The target was a tetratricopeptide repeat protein from Streptomyces, or possibly one domain of it. Its site lay mainly along helices and mixed aromatic, aliphatic and charged side chains. The binder was a 73-residue minibinder.

Target sequence: MTTAVHPAVERADLLIDLKRYEEARELLARRLAEDPEDVRAWVKLARSHLGDDKDGPKALQATERALALDPEDIGALVIHAHALRAACRFPETEGILREVIRLAPDHWHGYALLADWLWRIRVIRSA

Starting binder: SDLLNLVKRAMRKYAKKNGWAALFAYLGGFGDFDDDDDDDDDADADDDDDDEDLKERAEFYIEAIQELIEEQQ

Backbone model:
């Protein structure tokens, strides 16, 4: 059930890095029309919505699709946590980031992301 | 541990190249931790931006990461 990264998803990822989010979404929409089970494509679609800094709900819809296909996919969980934060669902954000650490305790990503989250929630509360 | 040192090195390398503010924006949700600079050793002069808040933030991250790693053991 492991999927290779399709060239369209790789191209969309480059477009996201260049902040060309609408072009990336068009490419991803075509890919997902051909293969709606492409977990990588759902993850990058969610990331594109977060990059515009305005669509937490659409990012959540995409990560929910990705997690329905692969509930333990680290990339999907990370983007899901960012989407939850963008939607101001803070207890759920922390829970997902702790799950990332449990699933991949040898990877530094979860630790750095949770530390960033703890900083942000601390600043919010302390003003 | 080796993981803590890896994190410290990665964060400092990113901050040296792009600045601490850029690091924190990156961690805040706009990037994956893709390692794409494995041979870049720039020699930019340190700018004196005197951001004690950014240095305090970096120290917080390092301490929090250390505690989280210890909780896994």
């Amino acid at each position: 059930m492991t999927t290779a990264v399709h060239p369209a998803v790789e191209r969309a990822d480059l477009l996201i890095d260049l902040k060309r989010y609408e072009e990336a979404r068009e490419l991803l929409a075509r890919r997902l029309a051909e293969d709606p089970e492409d977990v990588r494509a759902w993850v990058k679609l969610a990331r594109s919505h977060l990059g515009d800094d305005k669509d937490g709900p659409k990012a959540l819809q995409a990560t929910e699709r990705a997690l329905a296909l692969d509930p333990e996919d680290i990339g999907a969980l990370v983007i899901h946590a960012h989407a939850l934060r963008a939607a101001c669902r803070f207890p759920e954000t922390e829970g997902i980031l702790r799950e990332v650490i449990r699933l991949a305790p040898d990877h530094w990503h979860g630790y750095a992301l949770l530390a960033d989250w703890l900083w942000r929630i601390r600043v919010i509360r302390s003003a | 541990s080796d993981l803590l040192n890896l994190v410290k090195r990665a964060m400092r390398k990113y901050a040296k190249k792009n600045g601490w503010a850029a690091l924190f924006a990156y961690l805040g949700g706009f990037g994956d931790f893709d390692d794409d600079d494995d041979d870049d050793d720039d020699a930019d002069a340190d700018d004196d931006d005197d951001d004690e808040d950014l240095k305090e933030r970096a120290e917080f991250y390092i301490e929090a990461i250390q505690e989280l790693i210890e909780e896994q053991q």

Nothing was measured: all structures and effects on binding were computed. Each round's replacements were made in the best design so far, called the reference, and judged against it.

## Round 1: R57K

Once R57K was introduced, the predicted interaction weakened, and the starting design remained the reference. Arg57, in the binder's third helix, had formed a salt bridge with target Asp116 and rested on Trp119, close to the like-charged Arg120. The variant had no reliable pose. Lysine keeps the charge, so arginine's reach or flat guanidinium group probably mattered.

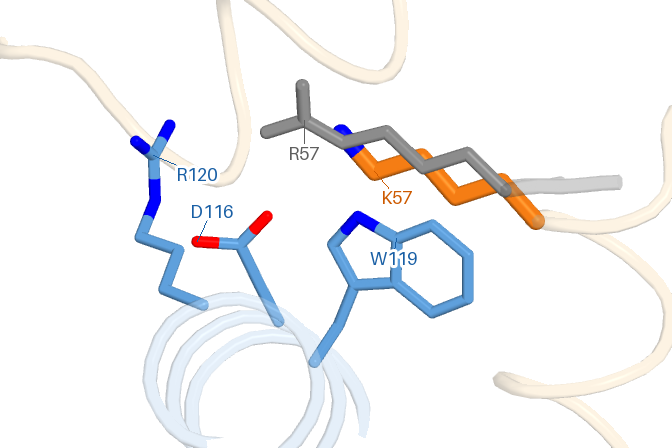
R57K near target Asp116, Trp119 and Arg120, with the old side chain gray, the new one orange and target residues blue. Only one of the repeated predictions is pictured each time, with dashes for its possible hydrogen bonds; the text follows the consensus of the predictions, so the two can differ.

## Round 2: M11L and F33Y

The M11L/F33Y variant gained predicted strength and became the reference. In the binder's first helix, Leu11 settled against target Trp108, whereas methionine had made no lasting contact. In the loop, Phe33's packing and backbone hydrogen bond with target His109 were lost, and Tyr33 found no stable partner here. Better coverage of the tryptophan was a plausible cause, though neither replacement was tested alone.

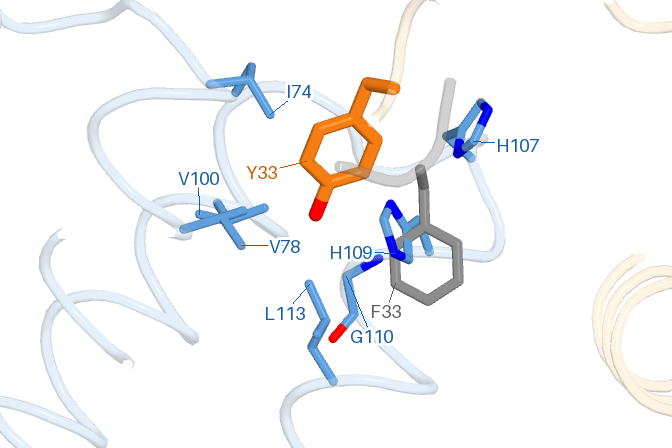
F33Y near target Ile74, Val78 and His109, with the old binder overlaid on the new pose.

## Round 3: F30G and I69V

With F30G and I69V, predicted recognition of the target improved, and both were kept. The binder's loop residue Phe30 had leaned on target Arg47, which glycine only grazed. Val69, in the third helix, met target Tyr111 as isoleucine had, and binder Ile65 regained a contact with target Ala112. The smaller side chains may have let the binder seat more easily.

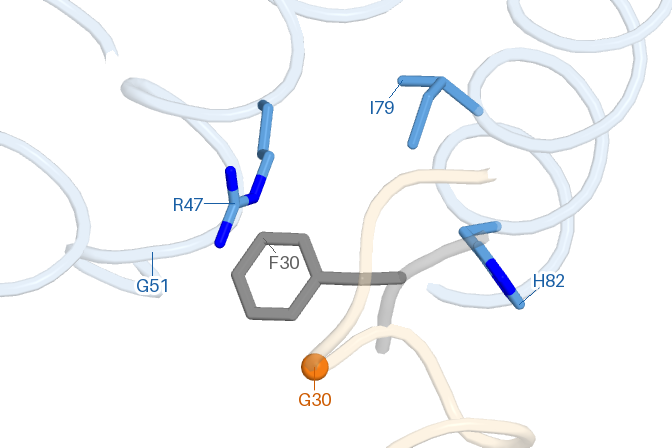
F30G near target Arg47, Ile79 and His82.

## Round 4: A10N and V69I

The modelled effect of A10N with V69I was to weaken binding, so both were dropped. Binder Asn10 retained alanine's contact with target Trp108 and added a hydrogen bond to it, while Ile69 still lay against target Tyr111. These contacts did not explain the decline; an extra hydrogen bond was no guarantee of progress.

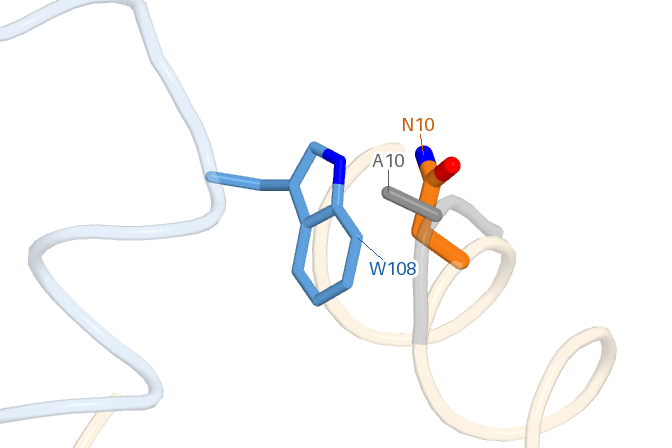
A10N beside target Trp108.

## Round 5: L3R

L3R was modelled next and appeared to enhance binding, giving a new reference. Leu3, in the binder's first helix, had touched target Asp106 and Tyr111. Arginine formed a salt bridge with Asp106, and both packed against target Pro105 and hydrogen-bonded to its backbone. Binder Tyr14 and Leu23 also reached target Trp108. A positive hydrogen-bond donor apparently suited this acidic loop better than a hydrocarbon.

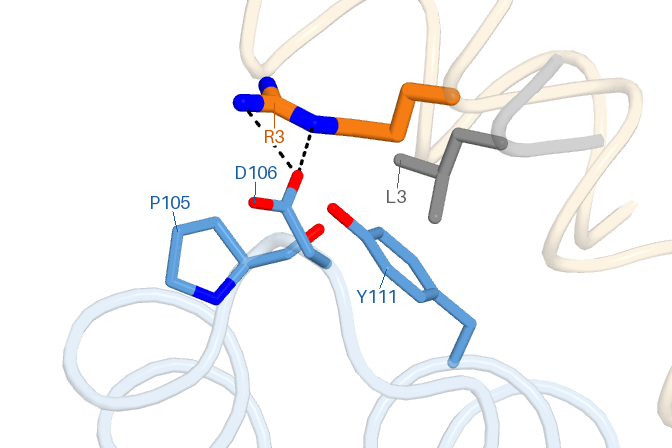
L3R near target Pro105, Asp106 and Tyr111.

## Round 6: F60L and Q72L

Calculations indicated that F60L with Q72L strongly disfavored complex formation, and the pair was discarded. In the binder's third helix, Phe60 had spanned target Leu118, Trp119 and Arg122, while Gln72 had met Ile101 and Tyr111. No dependable pose emerged. Losing the broad aromatic ring could have been costly, but its share could not be separated.

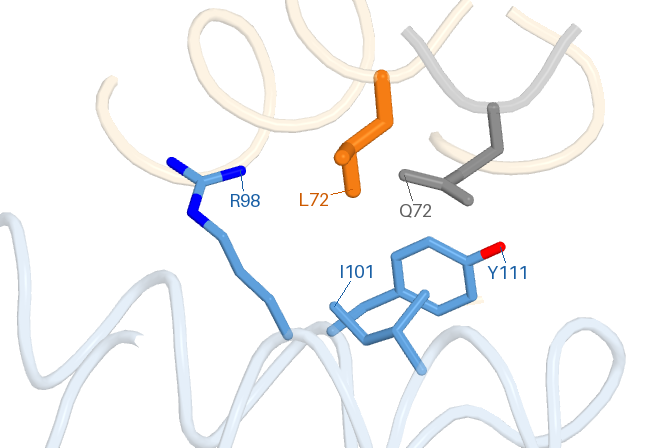
Q72L near target Arg98, Ile101 and Tyr111.

## Round 7: V7A, R57Y and L68V

Once V7A, R57Y and L68V were introduced, the predicted interaction weakened sharply, leaving the reference unchanged. Binder Val7 had covered target Trp108 and Tyr111, and binder Leu68 had adjoined Tyr111 and Leu114. The new pose was uncertain, but the replacements shortened both hydrophobic side chains and removed the charge paired with target Asp116. Any of these could have contributed.

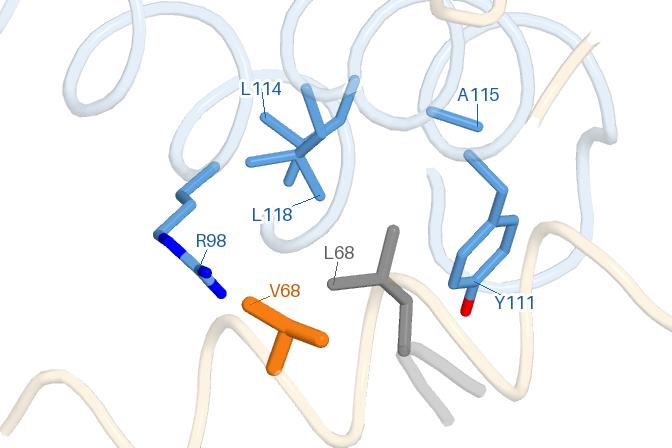
L68V near target Tyr111, Leu114 and Leu118, with the variant overlaid on the earlier design's pose.

## Round 8: I65F

The I65F variant lost much of the reference's predicted strength and was set aside. Ile65, in the binder's third helix, had fitted against target Tyr111 and Ala112. With phenylalanine, the binder could not be placed confidently. The rigid ring was probably too bulky for this closely packed spot.

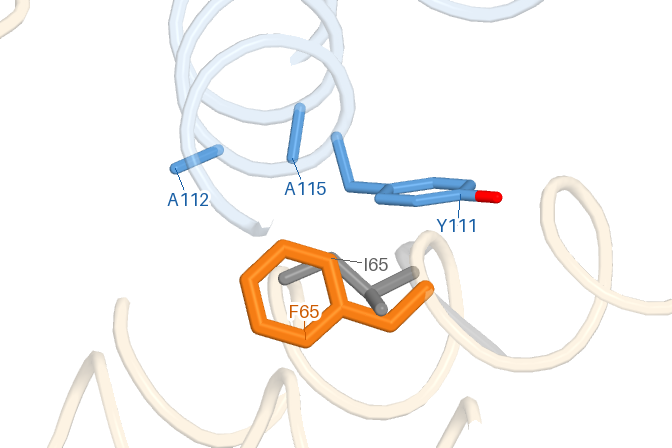
I65F near target Tyr111, Ala112 and Ala115.

## Round 9: D32Y and R57K

With D32Y and R57K, predicted recognition deteriorated greatly, and neither was kept. The binder's loop residue Asp32 had paired with target Lys44, despite lying near the like-charged Asp13. Tyrosine instead lay against target Arg47 and Ile79. Binder Lys57 still touched target Trp119 but no longer bridged to Asp116. New packing apparently did not repay the lost salt bridges, consistent with lysine's showing in round 1.

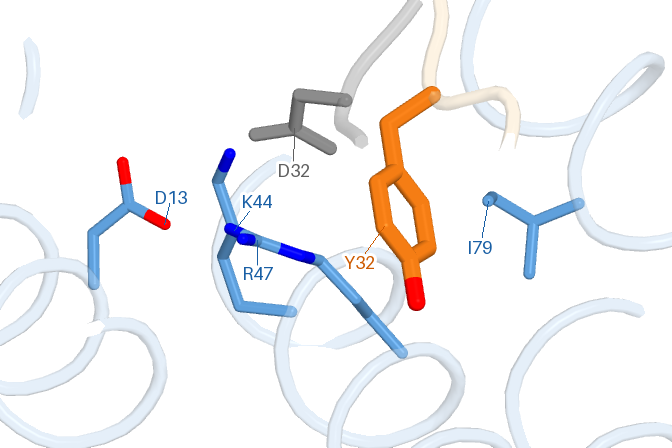
D32Y near target Asp13, Lys44, Arg47 and Ile79.

## Round 10: L27V, L68I and Q72M

The modelled effect of L27V, L68I and Q72M was to strengthen binding, and this variant became the reference. In the binder's second helix, Val27 kept leucine's contact with target Asp116 but gave up Ala112 and Leu113. Binder Ile68 preserved the packing on target Tyr111 and Leu114. Binder Met72 retained target Ile101 and exchanged Tyr111 for Arg98, whose aliphatic stem could suit a flexible, nonpolar neighbor.

Elsewhere, binder Leu6 reached target Asp106 and binder Glu56 reached Trp119, while other contacts, including a hydrogen bond to target His109, disappeared. No single replacement could be credited.

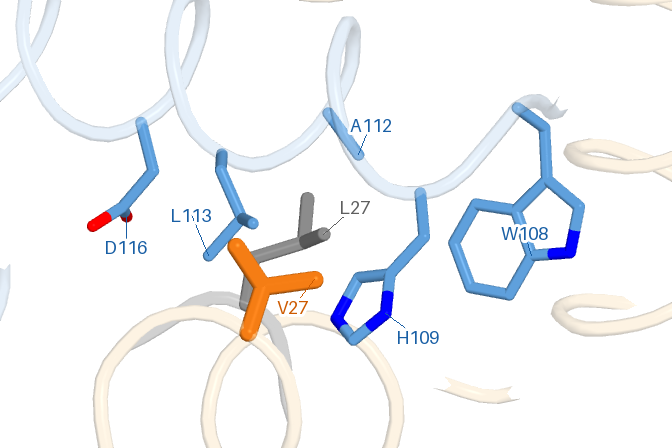
L27V near target Ala112, Leu113 and Asp116.

## Round 11: W20L and D32E

When modelled together, W20L and D32E appeared to impair binding severely, so the reference stood. Neither tryptophan nor leucine at binder position 20 contacted the target consistently. Binder Asp32 had been bridging to target Lys44 and Arg47, but glutamate held neither, and binder Tyr33 left target His109. The loop may have needed aspartate's shorter geometry, although removing Trp20 could also have disturbed the binder's fold.

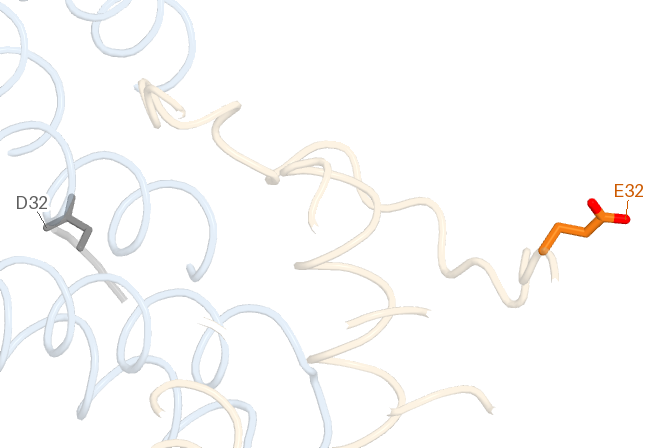
D32E, with the old binder overlaid on the new pose and no target residue near enough to draw.

## Round 12: A10N, V27L and D35P

Calculations indicated that A10N, V27L and D35P together were roughly neutral toward complex formation, and they were not adopted. Binder Leu27 recovered target Ala112 and Leu113, but the Leu6 and Glu56 contacts gained in round 10 vanished. Binder Asn10 touched target Trp108 without a hydrogen bond, and Pro35, like aspartate, merely brushed target His107. Gains and losses may have cancelled.

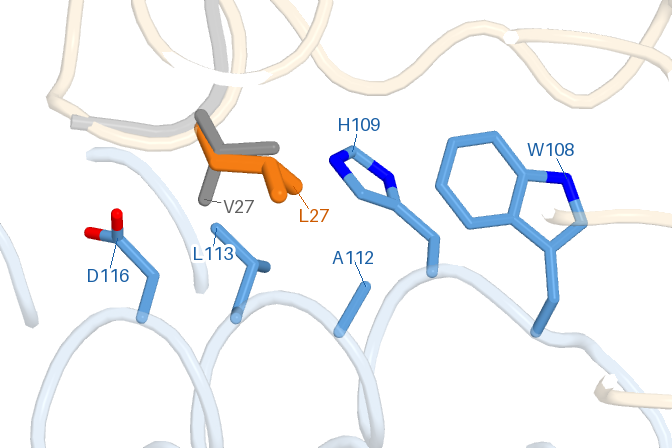
V27L near target Ala112, Leu113 and Asp116.

## Round 13: D35P

Once D35P was introduced alone, the predicted interaction persisted essentially unaltered, as did the reference. Both side chains at this binder loop position only skimmed target His107. So marginal a position seemed to tolerate losing its charge and stiffening its backbone.

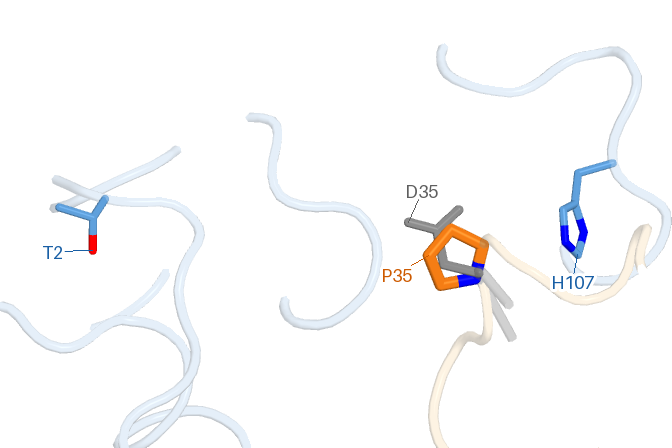
D35P near target Thr2 and His107.

## Round 14: R3Y, Y14I and Y33E

The R3Y/Y14I/Y33E variant fell far below the reference in predicted strength and was rejected. Binder Arg3 had held target Pro105 and Asp106, Tyr14 had covered target Trp108, and Tyr33 had by now settled against target Ile74, Val78 and His109. No trustworthy pose resulted. Losing a salt bridge, removing a ring and putting charge beside hydrophobic residues were all plausible causes.

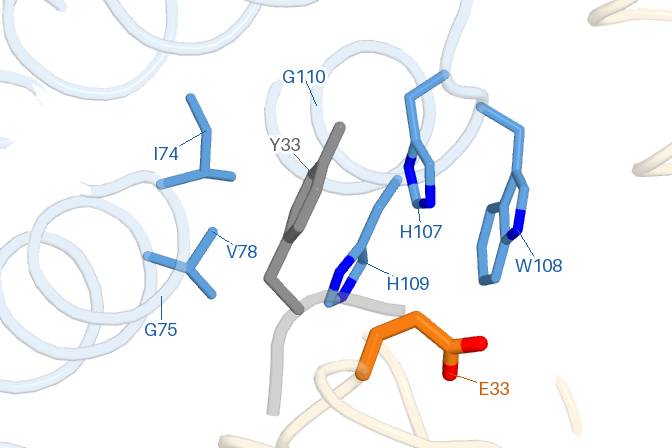
Y33E near target Ile74, Val78 and His109.

## Round 15: N18H, V27L and A64T

With N18H, V27L and A64T, predicted recognition continued at about the same level, and the reference was retained. Binder position 18 made no persistent contact either way, and Thr64 met target Ala115 as alanine had. Binder Leu27 again reached target Ala112 and Leu113. Hydrogen bonds to target His109 and Arg120 appeared, while binder Glu56 lost target Trp119 and Met72 lost Arg98. Together with round 12, this suggested that either valine or leucine could serve at position 27.

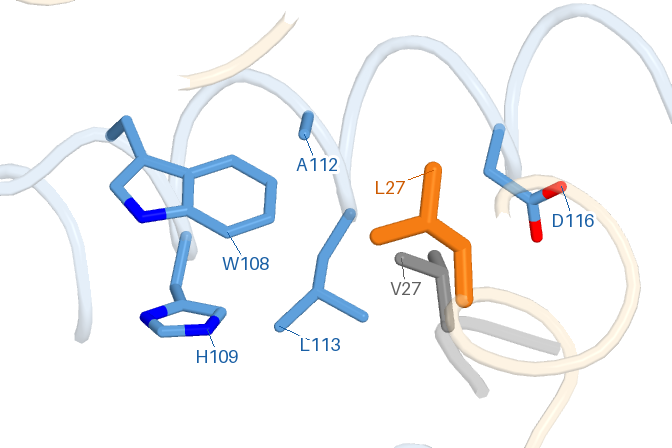
V27L near target His109, Ala112, Leu113 and Asp116.

## Round 16: I65L and M72V

The modelled effect of I65L with M72V was to weaken binding greatly, and both were dropped. Binder Leu65 still met target Tyr111, while the shorter Val72 kept target Ile101 but lost Arg98. Since that contact also vanished without evident cost in round 15, it hardly explained so large a decline. Isoleucine's shape at position 65 may have mattered, as round 8 also suggested.

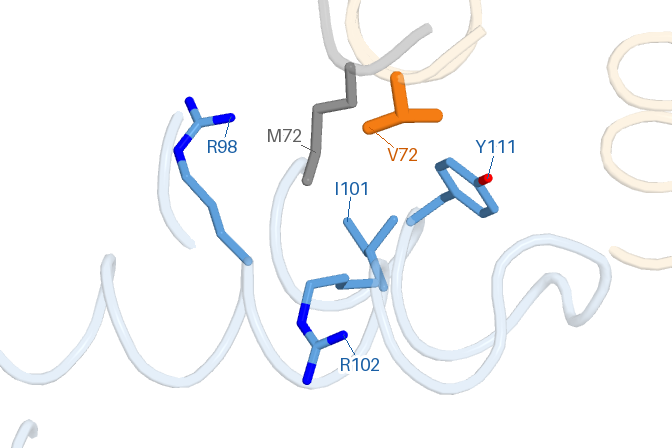
M72V near target Arg98, Ile101 and Tyr111.

## The final design and the target's preferences

The best design came from round 10 and carried L3R, M11L, L27V, F30G, F33Y, L68I, I69V and Q72M. It was predicted to bind far better than the start, with a confidently modelled interface.

Final binder: SDRLNLVKRALRKYAKKNGWAALFAYVGGGGDYDDDDDDDDDADADDDDDDEDLKERAEFYIEAIQEIVEEMQ

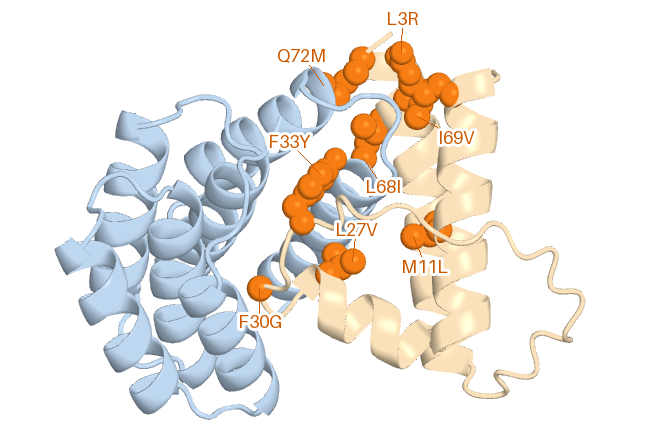
The final complex, with the target pale blue, the binder pale orange and side chains that differ from the start as orange spheres.

The predictions favored a hydrophobic core around the target's aromatic residues. Binder Val7, Ala10, Leu11, Tyr14 and Tyr26 surrounded target Trp108; binder Ile65, Ile68 and Val69 covered Tyr111; and the ring of binder Phe60 lay over Leu118 and Trp119. At the margins, binder Met72 met target Ile101, and binder Tyr33 met Ile74 and Val78.

Around this core, they favored specific charge pairs: binder Arg3 with target Asp106, binder Arg57 with target Asp116, and binder Asp32 with target Lys44 and Arg47. Binder positions 18, 27 and 35 appeared more forgiving.

The clearest changes to avoid were lysine at binder position 57 and phenylalanine at 65, each tested alone. Replacing Asp32 or shrinking Val7, Phe60 or Met72 was also disfavored, though only in combination with other replacements.